# Fitting a nanobody to a DUF2203 protein

How do you cover an oily patch that has charges all around it? This site on a bacterial DUF2203 domain-containing protein mixes aromatic and aliphatic side chains with glutamates and arginines. A binder must shield the nonpolar surface from water without burying charged groups unpaired.

Target sequence: MPRLSKRTFSYDEAISLFPHVRDLTRAAVQQIETLVHTLESRGELETRRQELEEAQERIFRAWAQRVQALGAEVKGPWLVDWDSGDGYYCWRFPEEALAFFHSYEDGFAGRLPIN

Starting nanobody: QVQLVESGGGPVEAGGSLRLSCAASGRYLLFPLIAWFRQAPGKEREFLSVLNTKSGSTSIADSVKGRFTMSRDPAKITVYLQMNGLKPEDTAVYYCAAHAGWDDRLPTRPKDYHDWGQGTQVTVSS

Co-folded model of the target and the binder:
Amino acid sequence: MPRLSKRTFSYDEAISLFPHVRDLTRAAVQQIETLVHTLESRGELETRRQELEEAQERIFRAWAQRVQALGAEVKGPWLVDWDSGDGYYCWRFPEEALAFFHSYEDGFAGRLPIN
Amino acid sequence: QVQLVESGGGPVEAGGSLRLSCAASGRYLLFPLIAWFRQAPGKEREFLSVLNTKSGSTSIADSVKGRFTMSRDPAKITVYLQMNGLKPEDTAVYYCAAHAGWDDRLPTRPKDYHDWGQGTQVTVSS
């Protein structure tokens, strides 16, 4: 039987998974930063813009797929939500901790500190 | 993060046309989806159109279909909203917004977008 693509998390479960998601995200961001820096230092950012965009998309898609395989939801660069059943535990790189929650209705803009 | 700057707004007479521009910039250019929204006073933001700048795929709201079209400058990371047959009801602040577009969806809700421009005012006089 295929596994459900959606999962709910207790706060403890989300916290235990969070360091792995953070590491995956830092690695993806570093790959993109290296690429951008290389092209920028050569003055090639505009002339090779399409090549850059394609590489960024591949890195982002691979990251998003890995995060989703863990059961979390990707809402954009670099925004990850863990569905609690009552709303989302919410993190966006480069925040150092999983420290925010928002209802399904309030969204990212309405998130509040968990502690 | 992406920086988005709208331009091309202003006053226009009913029946007239305007062309809005959305220039995207930033160190990380991860946002192939650019969408236009508008917000009239006292109302929620309304979806108008979205363009995938890589594939050329678009979606446009029924309320403006036939009058508004999106396009992009293939040499730049600028998208346009061409607005024809303007009506006083089109008076609003027009915003562009960006989305990573990593799946094949063309999202249409304001809460799907987390990176927004400052907006440009369009005022249609009768």
């Amino acid at each position: 039987m295929p596994r459900l693509s959606k999962r709910t998390f207790s706060y403890d479960e989300a916290i235990s998974l969070f360091p792995h998601v953070r590491d995956l995200t830092r690695a993806a961001v570093q790959q993109i930063e290296t690429l951008v820096h290389t092209l920028e230092s050569r003055g090639e950012l505009e002339t090779r813009r399409q090549e850059l965009e394609e590489a960024q998309e591949r890195i982002f898609r691979a990251w998003a797929q890995r995060v989703q395989a863990l059961g979390a939801e990707v809402k954009g660069p670099w925004l990850v939500d863990w569905d609690s059943g009552d709303g989302y535990y919410c993190w966006r790189f480069p925040e150092e901790a999983l420290a925010f929650f928002h209802s399904y209705e309030d969204g990212f803009a309405g998130r509040l500190p968990i502690n | 993060q992406v920086q988005l700057v709208e331009s091309g707004g202003g006053p226009v007479e009913a029946g007239g046309s305007l062309r809005l521009s959305c220039a995207a910039s930033g160190r990380y250019l991860l946002f192939p989806l650019i969408a236009w929204f508008r917000q009239a006073p006292g109302k929620e933001r309304e979806f108008l159109s979205v363009l995938n700048t890589k594939s050329g795929s678009t979606s446009i709201a029924d309320s403006v279909k036939g009058r508004f079209t999106m396009s992009r400058d293939p040499a730049k990371i600028t998208v346009y909203l061409q607005m024809n047959g303007l009506k006083p009801e089109d008076t609003a602040v027009y915003y562009c917004a960006a989305h990573a577009g990593w799946d094949d969806r063309l999202p249409t809700r304001p809460k799907d977008y987390h990176d927004w421009g400052q907006g440009t005012q369009v005022t249609v006089s009768s």

Numbering runs sequentially along each chain, not by an antibody scheme, and CDR1 to CDR3 are the nanobody's binding loops. All structures and binding effects here are computed predictions, not measurements. Each mutant is made from, and compared with, the best design so far.

## CDR1 and the salt bridges

What happens with Leu30→Asn in CDR1?

Prediction: The mutant ranks worse. Leucine nestles against the target's Gln56, Phe60, Pro77 and Trp78, whereas the asparagine version cannot be placed confidently. A polar amide probably suits this largely nonpolar patch poorly, so leucine stays.

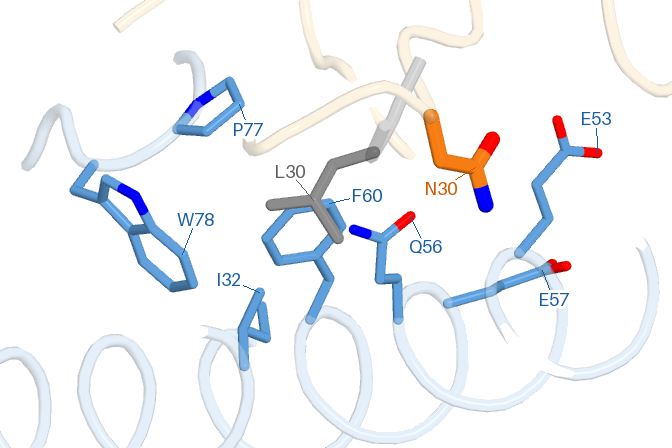
Leu30→Asn near Phe60, Pro77 and Trp78, with the old side chain gray, the new one orange and these target residues blue. These views use one predicted model apiece and draw its polar contacts as dashes; the text goes by what most predictions agree on, which may be fewer bonds.

How does Asp115→Phe in CDR3 fare?

Prediction: It ranks worse and is dropped. Aspartate forms a salt bridge with Arg92 on a target strand, and with phenylalanine no reliable binding geometry emerges. Losing the negative charge is a plausible cause, though the added bulk could matter too.

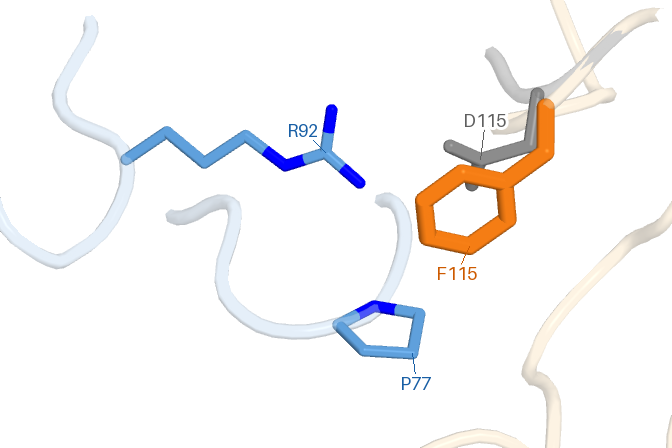
Asp115→Phe, overlaid on the earlier pose beside target Arg92.

What does Leu29→Tyr do in CDR1?

Prediction: Tyrosine ranks worse, so leucine remains. Leucine lies against the target's Arg49 and Glu53, with a backbone hydrogen bond to Gln56. The mutant's placement is uncertain, but a rigid ring may fit less easily along these helical residues.

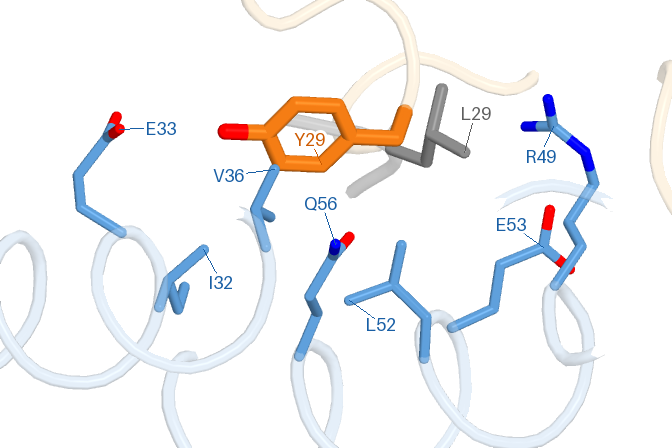
Leu29→Tyr near target Arg49, Leu52, Glu53 and Gln56.

What about Arg27→Val, in the same loop?

Prediction: This ranks worse and is set aside. Arginine touches the target's Val36 and forms a salt bridge with its Glu40. Valine has neither the reach nor the charge for that pairing, and the modelled complex becomes doubtful.

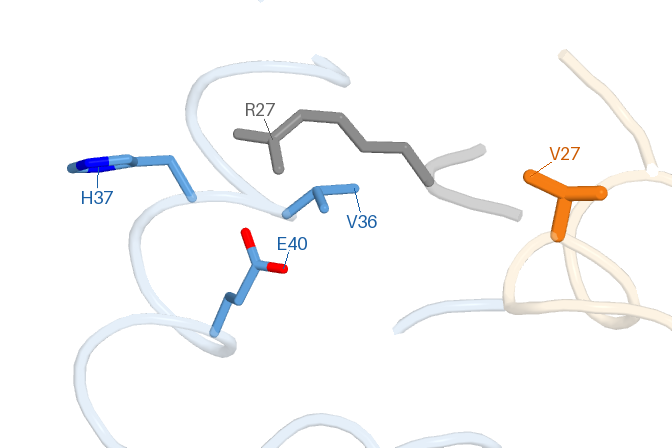
Arg27→Val, overlaid on the earlier pose near target Val36, His37 and Glu40.

Back in CDR3, how does Asp115→Asn compare?

Prediction: The amide ranks worse, with no dependable pose. Asparagine is nearly the size of aspartate but cannot form a salt bridge with target Arg92. Together with the phenylalanine result, this suggests that charge matters here, and aspartate stays.

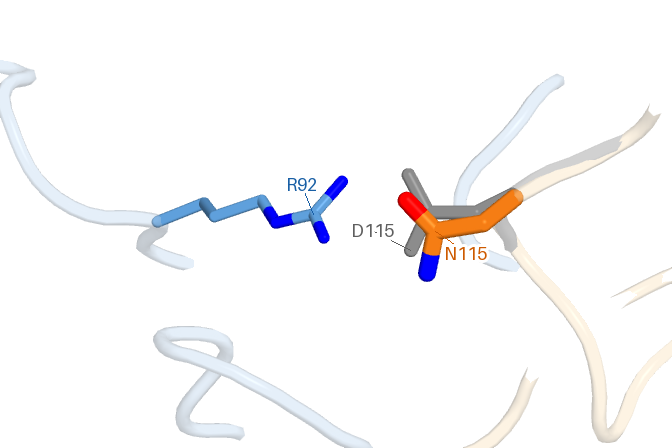
Asp115→Asn, overlaid on the earlier pose beside target Arg92.

What follows from Arg27→Leu in CDR1?

Prediction: It ranks about the same, and arginine is retained. Leucine gives up the target's Val36 and Glu40 and only grazes its Trp78, while binder Tyr28 loses target Ile32 and Glu33. The salt bridge therefore looks dispensable, and its loss alone cannot explain the valine result.

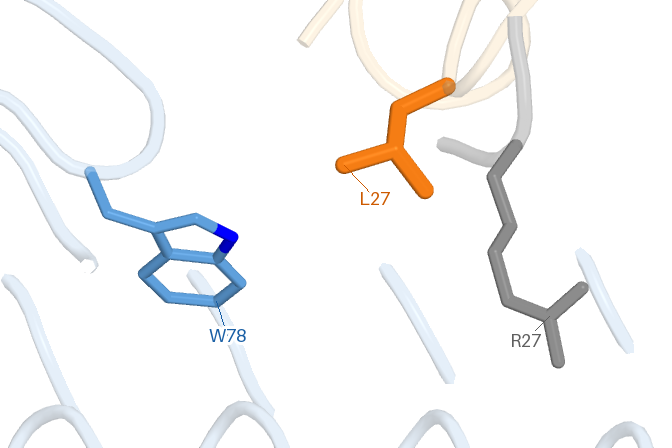
Leucine and arginine compared for Arg27→Leu near target Trp78, with the old binder overlaid on the new pose.

## CDR2 and CDR3

How does Lys54→His in CDR2 turn out?

Prediction: Histidine ranks worse and is not adopted. Lysine makes a salt bridge with target Glu57, while the mutant has no trustworthy placement. Shorter and mostly uncharged at neutral pH, histidine is probably a poorer partner for glutamate.

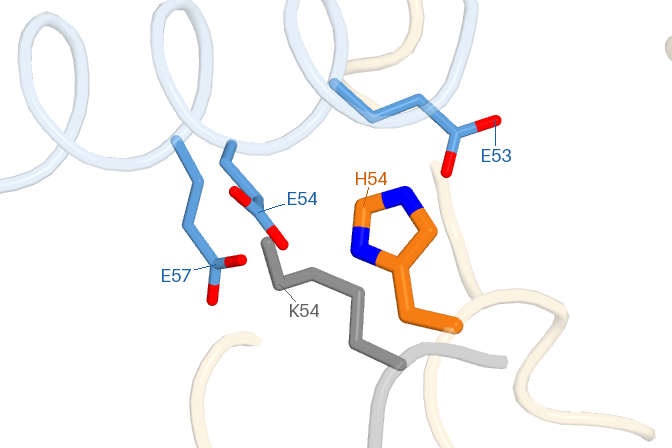
Lys54→His near target Glu53, Glu54 and Glu57.

What is the effect of His114→Arg in CDR3?

Prediction: The design ranks worse, so histidine stays. Its ring rests against the target's Leu79 and Phe108. Arginine leaves the pose unresolved, perhaps because a long, charged side chain is ill suited to those nonpolar neighbours.

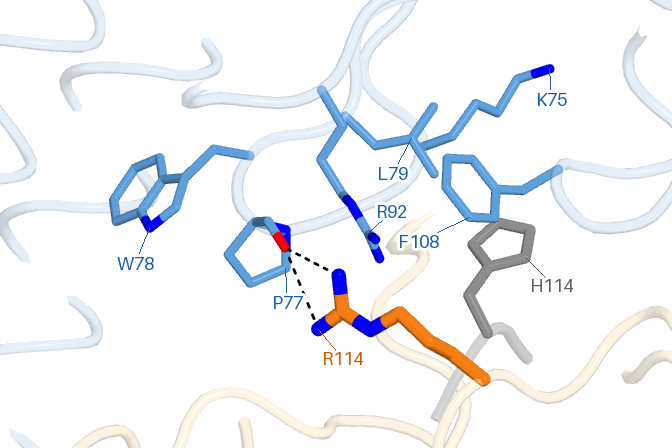
His114→Arg near target Lys75, Leu79, Arg92 and Phe108.

Does Asp104→Ser in CDR3 make a difference?

Prediction: The ranking is essentially unchanged, and aspartate is kept. Neither side chain touches the target consistently. Binder Leu29 loses target Arg49 and binder Trp102 loses target Gln68, apparently at little net cost.

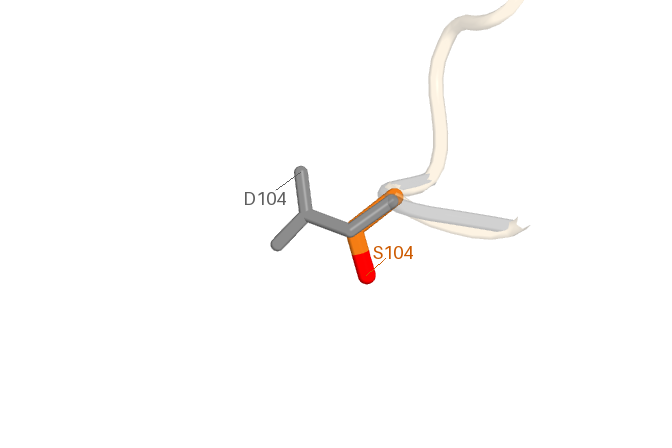
Asp104→Ser, with the old binder overlaid on the new pose and no target residue close enough to draw.

What happens with Trp102→Leu in CDR3?

Prediction: The mutant ranks far better and becomes the best design so far. Tryptophan contacts the target's Phe60, Ala64, Gln68 and Val74, with a backbone hydrogen bond to Arg61. Leucine keeps only Phe60 of these and adds target Lys75. The smaller hydrophobic side chain may let the loop settle more comfortably between helix and strand, although the contacts alone do not explain so large a gain.

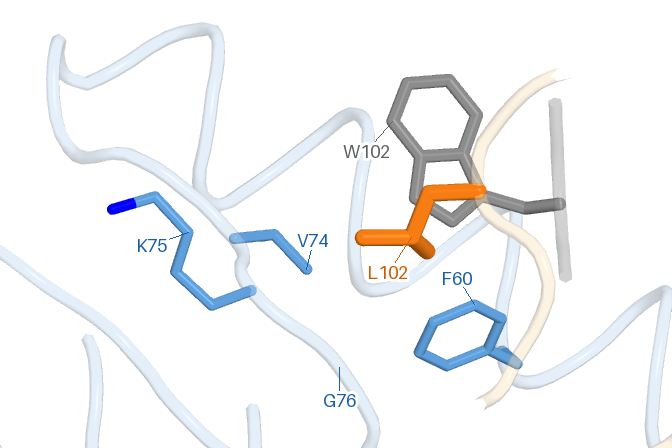
Trp102→Leu near target Phe60, Val74 and Lys75, with the old binder overlaid on the new pose.

## Around the nonpolar patch

With Leu102 in place, what does Leu30→Glu do in CDR1?

Prediction: Glutamate ranks far worse and is discarded. Leucine's fit against the target's Gln56, Phe60, Pro77 and Trp78 gives way to an uncertain pose. As with asparagine, the likely cost is stripping water from a polar group to cover an oily surface.

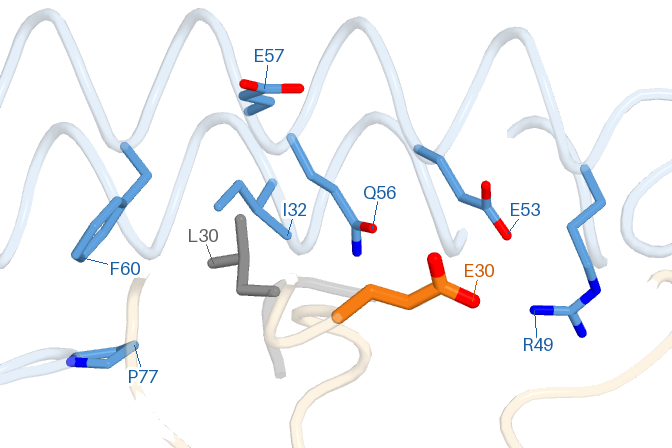
Leu30→Glu near target Gln56, Glu57, Phe60 and Pro77.

How does His99→Arg in CDR3 fare?

Prediction: It ranks far worse, so histidine remains. Neither residue has a lasting target contact, yet binder Leu29 loses target Leu52 and binder Leu102 loses target Lys75. The effect seems indirect, with histidine perhaps supporting the shape of the loops.

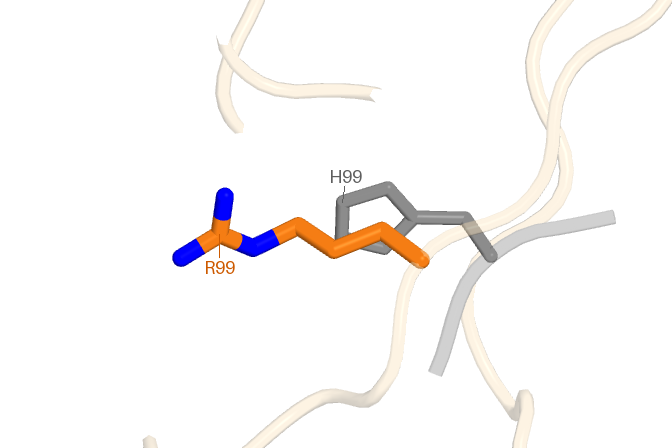
His99→Arg, with no target residue close enough to draw.

What comes of Phe31→Ile in CDR1?

Prediction: This change ranks worse and is left behind. Phenylalanine leans on target Pro77, whereas isoleucine finds no consistent partner. Binder Leu29 loses target Leu52, and binder Leu102 trades target Lys75 for Ala64. Aromatic faces often pair well with proline rings, which a branched side chain may not reproduce.

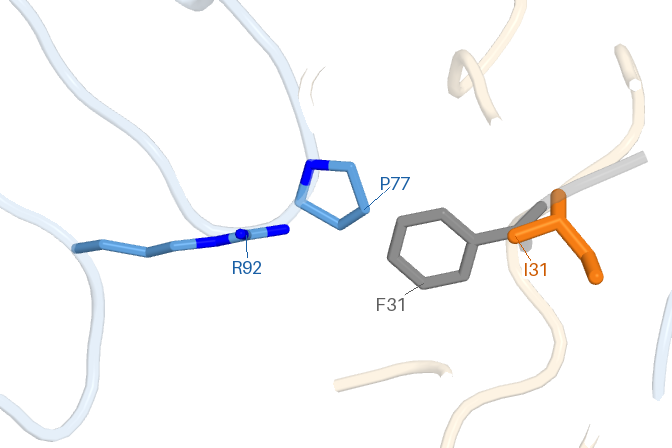
Phe31→Ile near target Pro77 and Arg92.

What does Tyr28→Phe, which removes a hydroxyl from CDR1, do?

Prediction: Phenylalanine ranks better and is carried forward. Tyrosine touches the target's Ile32 and hydrogen-bonds to its Glu33. The new ring holds no steady contact in this mutant, but binder Leu29 gains packing against target Gln56. Releasing the hydrogen bond may let the loop sit differently, though that reading is tentative.

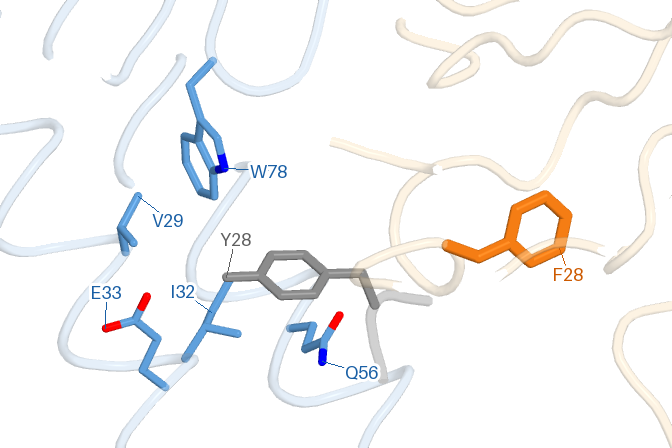
Tyr28→Phe near target Val29, Ile32, Glu33, Gln56 and Trp78.

And Phe31→Tyr, which adds a hydroxyl to the same loop?

Prediction: The two rank about equally, and phenylalanine stays. Both rings meet target Pro77. Set beside the isoleucine result, this suggests that the aromatic ring matters and the hydroxyl is merely tolerated.

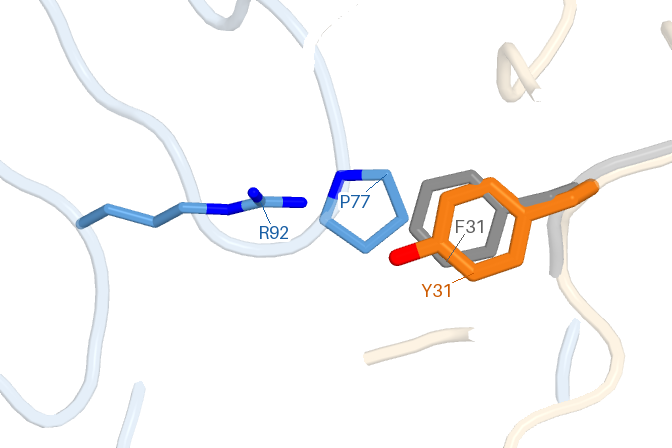
Phe31→Tyr near target Pro77 and Arg92.

How does Gly101→Gln in CDR3 compare?

Prediction: Glutamine ranks better and is kept. Glycine has no persistent target contact, while the new residue makes a backbone hydrogen bond with target Arg61. Replacing flexible glycine may also steady the loop in a shape that suits this helix.

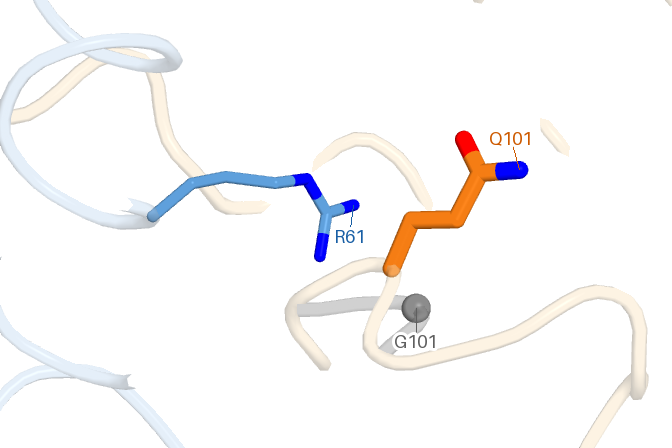
Gly101→Gln beside target Arg61.

## The whole interface

The best design overall combines Tyr28→Phe, Gly101→Gln and Trp102→Leu. It ranks far better than the start, and its interface is predicted with confidence. In this complex, binder Phe28 does make contact, lying against the target's Val29, Ile32 and Trp78.

Final nanobody: QVQLVESGGGPVEAGGSLRLSCAASGRFLLFPLIAWFRQAPGKEREFLSVLNTKSGSTSIADSVKGRFTMSRDPAKITVYLQMNGLKPEDTAVYYCAAHAQLDDRLPTRPKDYHDWGQGTQVTVSS

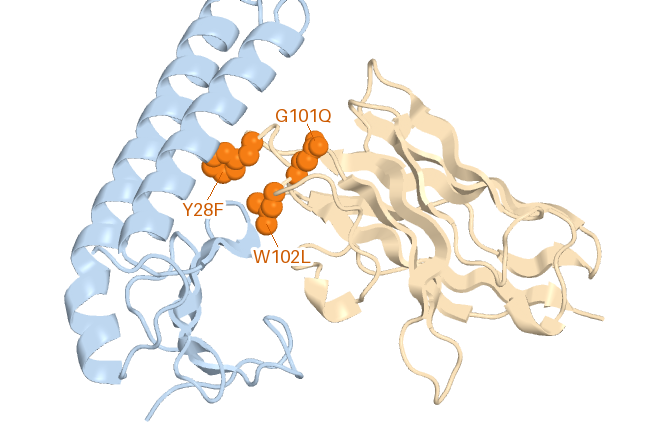
The final complex, with the target pale blue, the binder pale orange and the side chains that differ from the start as orange spheres.

The predictions favor nonpolar cover for the target's Phe60, Pro77 and Trp78. On the binder, that means leucine at 30, an aromatic ring at 31, phenylalanine over tyrosine at 28 and, above all among the gains, leucine over tryptophan at 102. Nearby, they favor binder Leu29 along the helical surface, Gln101 beside target Arg61, and binder His114 against target Leu79 and Phe108.

Among the charges, they favor pairing binder Asp115 with target Arg92 and binder Lys54 with target Glu57, while binder position 27 accepts arginine or leucine. They argue against polar side chains at 30, tyrosine at 29, valine at 27, isoleucine at 31 and neutral replacements at 54 or 115. Arginine is disfavored at 114, and also at 99, even though that position makes no steady contact with the target.